Q: The target is a cyanovirin-N family protein from an unclassified Rutstroemia, possibly just one domain of it: MSFHASAQDITLQSADRLHLLTANLRKMDGTYSISQLNLDTCIGNNDGNFEWGGENFSHSMPLGEVELVFEGDDHQPILHAFLKKMDGERKEARINLAERIGNEDGKFVFSRLVLFIFV

The starting binder is a nanobody, numbered sequentially along its chain: DVQLVESGGGLVHPGGSLRLSCAASGRTFSIIAYGWFRQAPGKDREFVAAIMFVLKITYYADSVQGRFTISRDNDKNSVYLQMNSLKPEDTAVYYCAAGLNATSDMTESDFDYWGRGTQVTVSS

How does it sit?

A: All structures and outcomes here are computed, so binding is predicted and never measured. CDR3 runs along a target strand, with binder A102 and S104 pairing backbone to backbone with target Q36 and I34. Binder I32, M52, V54 and L55, from CDR1 and CDR2, cover a patch around target L18, L20 and Q36. Salt bridges join binder R27 to target E55 and binder D105 to target K27.

Q: Binder F29, in CDR1, only grazes target L18, N38, D40 and N56. Should F29->S be considered a downgrade from the starting design?

A: No, the prediction is essentially a lateral move. Serine just brushes target L18, and binder S30 gains a backbone hydrogen bond to target N38. The aromatic ring apparently contributes little, and the starting design remains the running best.

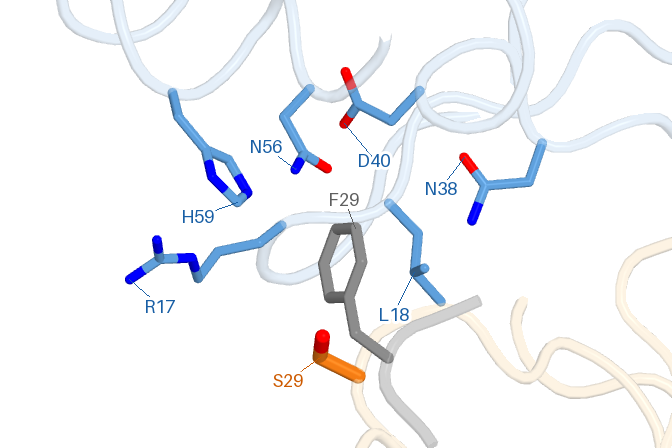
F29->S near target L18, N38, D40 and N56, with the old side chain gray, the new one orange and target residues blue. The close-ups each come from a single predicted structure, whose polar contacts are dashed; the text goes by what most predictions agree on, which may be fewer bonds.

Q: Binder D110, in CDR3, lightly touches target K107. With D110->E, is binding tightened or loosened?

A: Loosened, by the look of the prediction, so aspartate stays. The variant has no reliable modelled pose. Since the charge is unchanged, the extra length may be the trouble.

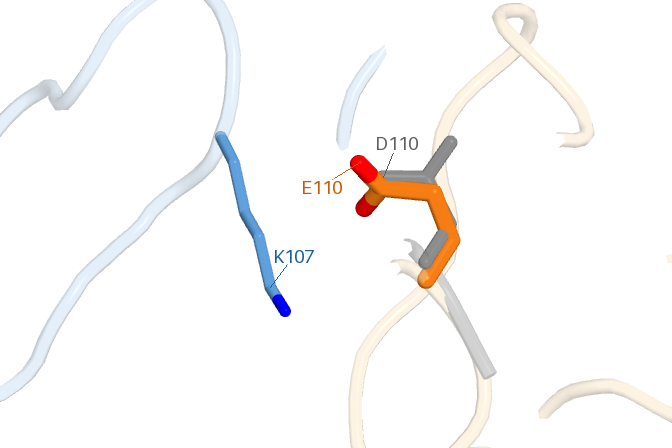
D110->E beside target K107.

Q: Binder I57, in CDR2, makes no lasting contact with the target. Quick check on I57->K: gain, loss or wash?

A: A predicted gain, and the new running best. Lysine packs against target I34, probably because its long hydrocarbon stem reaches where isoleucine cannot. Binder S104 also settles against that residue, and binder T107 hydrogen-bonds to target K107.

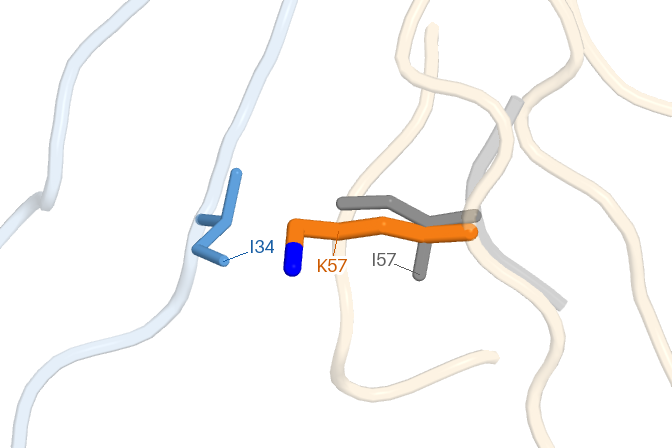
I57->K beside target I34.

Q: Binder L55, also in CDR2, rests against target Q13 and Q36. Where does L55->H stand relative to the running best?

A: Far behind in predicted binding, with no dependable pose. Leucine can lie against the carbon portions of the glutamine side chains, and a flat, polar ring may be a poor substitute.

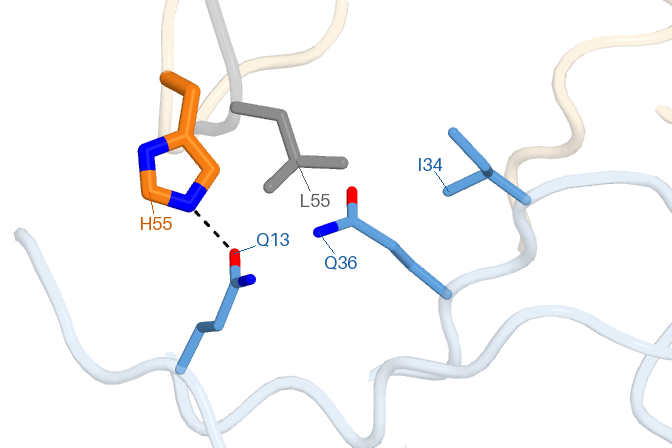
L55->H with target Q13, I34 and Q36.

Q: Binder V54 lies against target A15 and L20. Is V54->M a downgrade?

A: No, it is predicted to be about even, so valine stays. Methionine keeps both contacts, reaches target L18 and makes a backbone hydrogen bond to target Q13. This nonpolar patch seems to accept a longer side chain without rewarding it.

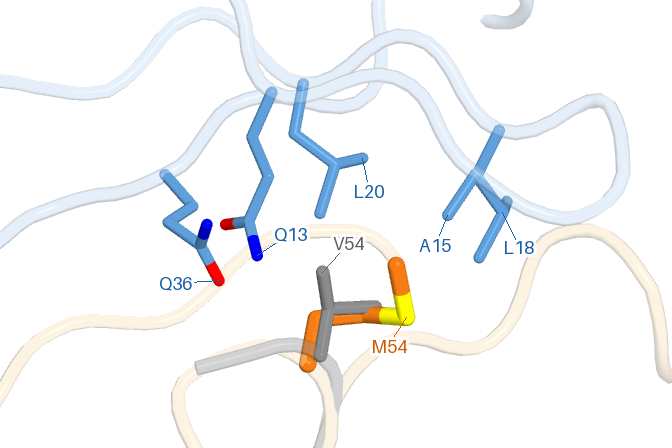
V54->M among target Q13, A15, L18 and L20.

Q: Binder T103, in CDR3, leans on target K107. Does T103->S tighten or loosen binding?

A: It tightens predicted binding and is carried forward. Serine keeps that contact and hydrogen-bonds to target S33 and S35. Losing the methyl group plausibly lets the hydroxyl turn toward the strand. Binder N101 also gains a hydrogen bond to the backbone of target N38, and binder D105 and D110 engage target K107.

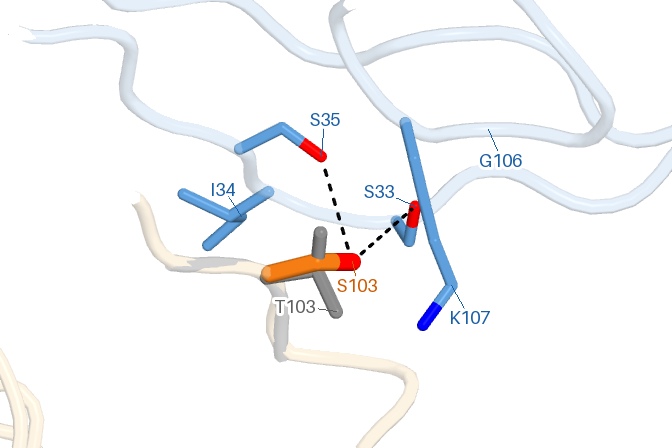
T103->S with target S33, S35 and K107.

Q: Binder K57 now packs against target I34. Is K57->Q a gain, a loss or a wash?

A: A large predicted loss. Glutamine holds no stable target contact, and the bonds from binder N101 to target N38 and binder S103 to target S35 disappear. So does a salt bridge between binder K76 and target D16. Lysine's reach, and perhaps its charge, seems to matter.

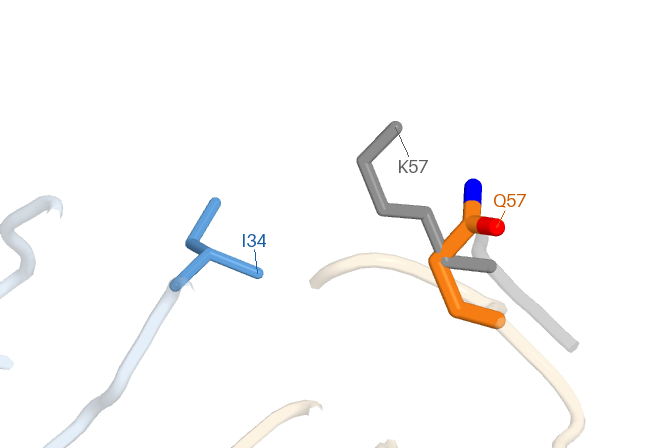
K57->Q beside target I34.

Q: In the running best, binder L55 rests on target Q36. Where does L55->P stand?

A: Behind, according to the prediction. Proline only skims target Q13 and Q36, and binder K57 comes off target I34, despite some new packing elsewhere. The short ring probably cannot cover what leucine does, and may reshape the loop.

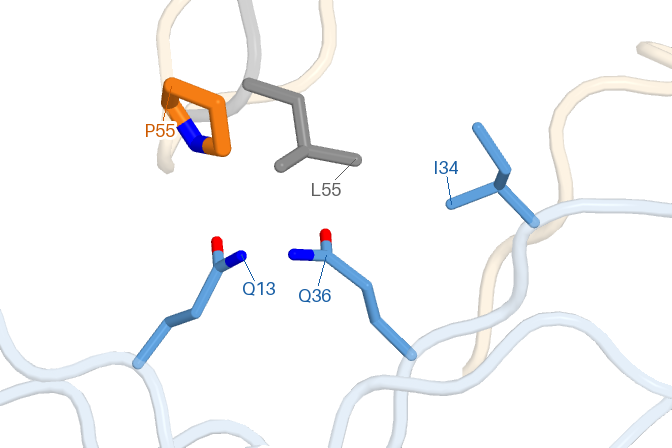
L55->P with target Q13, I34 and Q36.

Q: Back at binder K57, which lies on target I34, should K57->V count as a downgrade?

A: Yes, a predicted downgrade. Valine fails to hold any target contact, like isoleucine and glutamine before it. Being hydrophobic is apparently not enough when the side chain is too short.

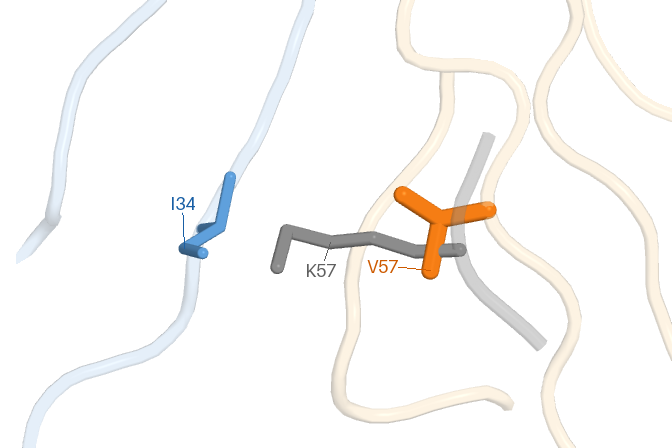
K57->V beside target I34.

Q: Binder N101, in CDR3, touches target L37 and hydrogen-bonds to the backbone of target N38. Is binding tighter or looser with N101->H?

A: Much looser, as modelled. Histidine merely brushes target Q36 and L37, the hydrogen bond is gone, and binder S103 loses its bond to target S35. The bulkier ring may disturb how CDR3 lies along the strand.

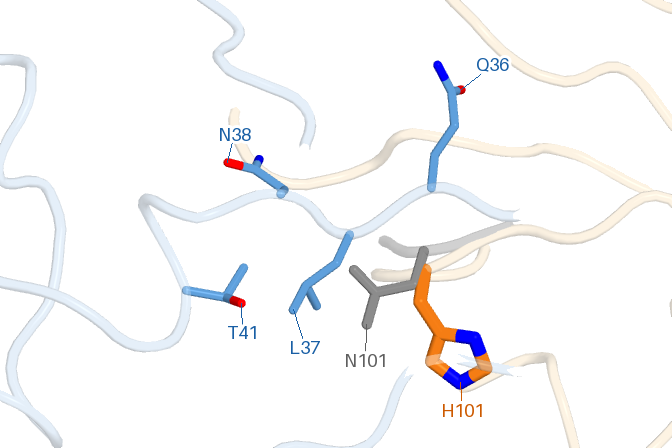
N101->H with target Q36, L37, N38 and T41.

Q: Binder A102 pairs its backbone with that of target Q36. Gain, loss or wash for A102->L?

A: A heavy predicted loss, and no credible pose emerges. Backbone pairing needs the chains close together, which likely leaves no room for a bigger side chain.

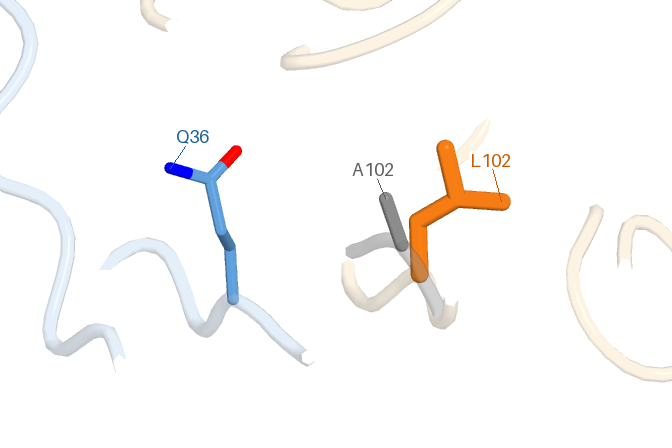
A102->L beside target Q36.

Q: Binder T107, in CDR3, hydrogen-bonds to target K107. How does T107->R compare with the running best?

A: Level in predicted binding, so threonine stays. Arginine switches to target D105, forming a salt bridge and a hydrogen bond to its backbone. Bonds from binder N101 and S103 lapse, so the gains and losses may cancel.

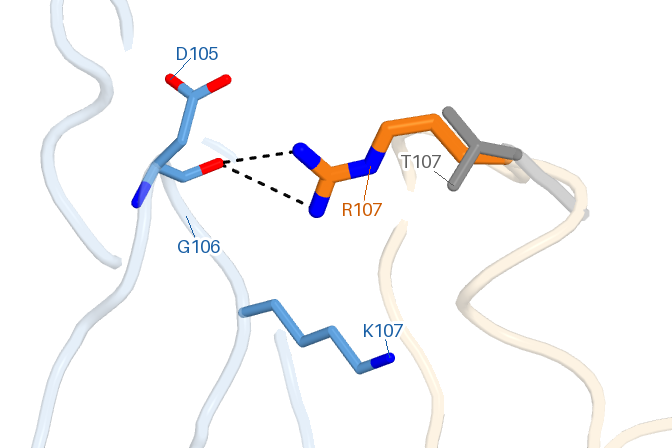
T107->R with target D105, G106 and K107.

Q: Take binder L55 again, against target Q36. Is L55->E a downgrade?

A: Yes, a severe one in the prediction, leaving no trustworthy pose. Covering a charged group at a packing site is probably costly. With histidine and proline, this suggests a need for leucine's nonpolar shape.

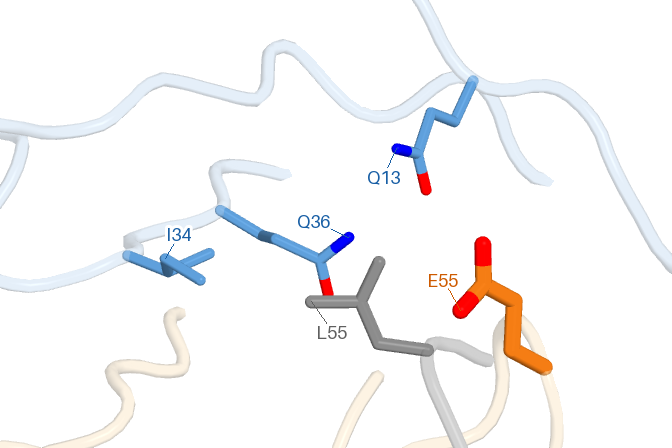
L55->E with target Q13, I34 and Q36.

Q: At binder A102, the backbone partner of target Q36, does A102->R tighten or loosen binding?

A: It is predicted to loosen it sharply, again without a convincing pose. Leucine and arginine differ greatly in chemistry but fare alike, which points to size as the problem.

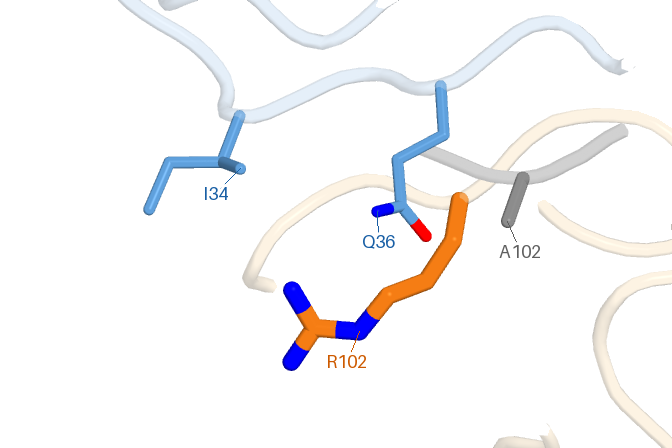
A102->R with target I34 and Q36.

Q: Binder I32, in CDR1, nestles against target L18, L20 and Q36. Is I32->V a gain, a loss or a wash?

A: A predicted loss. Of those contacts, valine keeps only target L20, and the hydrogen bond from binder S103 to target S35 also goes. Isoleucine's extra carbon seems necessary to span the patch.

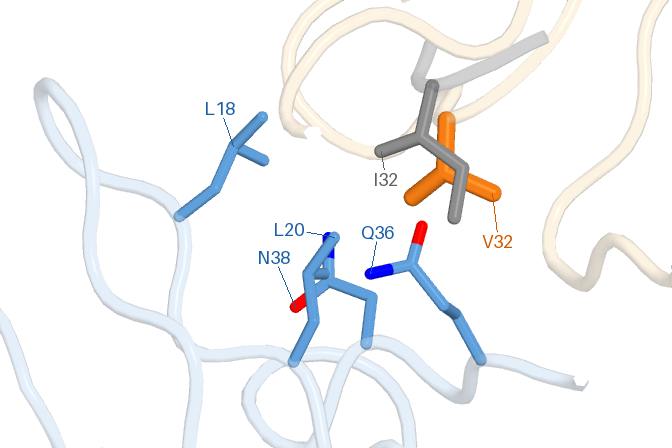
I32->V among target L18, L20, Q36 and N38.

Q: Binder M106, in CDR3, has no persistent target contact. Where does M106->V stand?

A: Ahead in predicted binding, making it the running best. Valine only grazes target K107, while binder N101 loses its contacts with target L37 and N38, and binder K76 its bridge to target D16. The contacts do not explain the gain, though a branched residue might steady the loop.

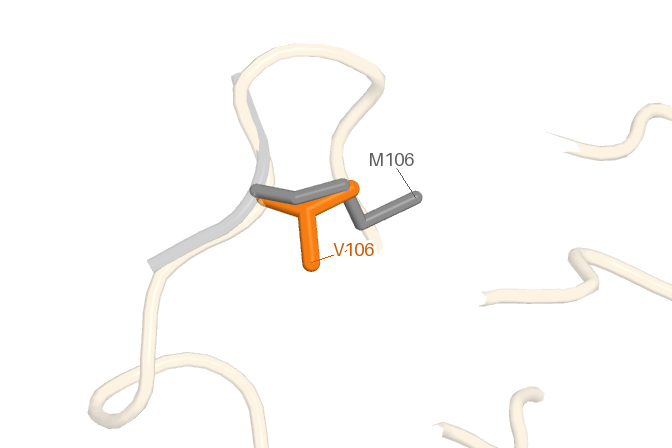
M106->V, with no target residue close enough to draw.

Q: Binder D105 forms a salt bridge with target K27 and a backbone hydrogen bond to target K107. Would D105->V be a downgrade?

A: Yes, it is predicted to be. Valine keeps the backbone bond and rests against target K27, but cannot pair with its charge. Binder N101 regains its contacts without making up the difference, so the salt bridge likely matters.

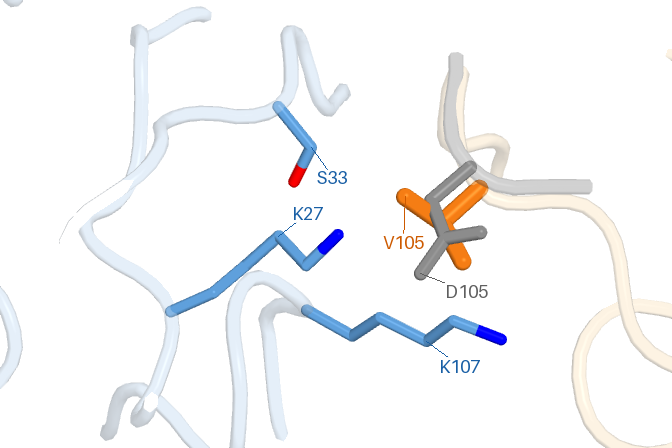
D105->V with target K27, S33 and K107.

Q: Binder Y34, in CDR1, makes no regular contact with the target. With Y34->M, is binding tightened or loosened?

A: Seemingly neither, in the prediction, and tyrosine stays. Methionine does not engage the target either, so this position probably has little direct role in binding.

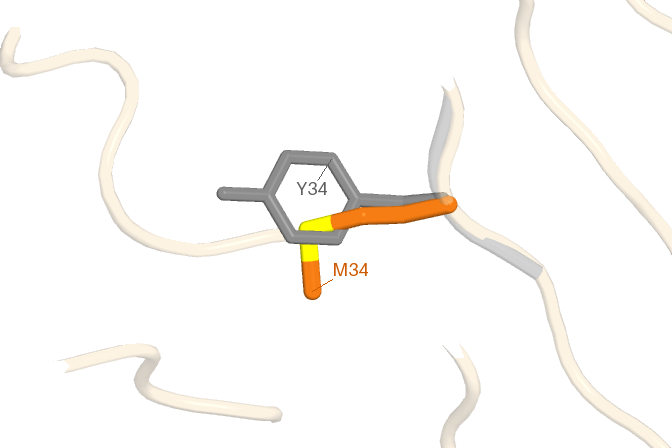
Y34->M, with no target residue close enough to draw.

Q: Which design is best overall?

A: The one combining I57->K, T103->S and M106->V. Its predicted binding is far better than the start's, though the modelled interface is only moderately confident.

Its sequence is: DVQLVESGGGLVHPGGSLRLSCAASGRTFSIIAYGWFRQAPGKDREFVAAIMFVLKKTYYADSVQGRFTISRDNDKNSVYLQMNSLKPEDTAVYYCAAGLNASSDVTESDFDYWGRGTQVTVSS

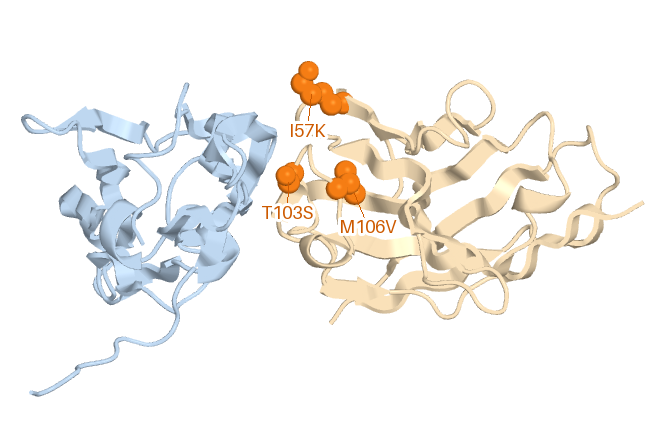
The final complex, with the target pale blue, the binder pale orange and the side chains that differ from the start as orange spheres.

Q: What does this target want from a binder?

A: The predictions favor a CDR3 lying close along the target strand from S33 to Q36, paired through the backbones of binder A102 and S104. That goes with tiny alanine at binder 102, serine at 103 to bond with target S35, and asparagine over histidine at 101. Valine beats methionine at binder 106, for unclear reasons.

Around target L18, L20 and Q36, they favor nonpolar side chains of sufficient size: isoleucine at binder 32, leucine at 55, and valine or methionine at 54. Lysine at binder 57 reaches target I34, while aspartates at binder 105 and 110 pair with target K27 and K107. Binder 29, 34 and 107 each tolerate the replacement tried.

The predictions argue against bulk at binder 102, polar residues or proline at 55, shorter side chains at 32 or 57, removing the charge at 105 and lengthening the acid at 110. Extra contacts alone do not promise better predicted binding.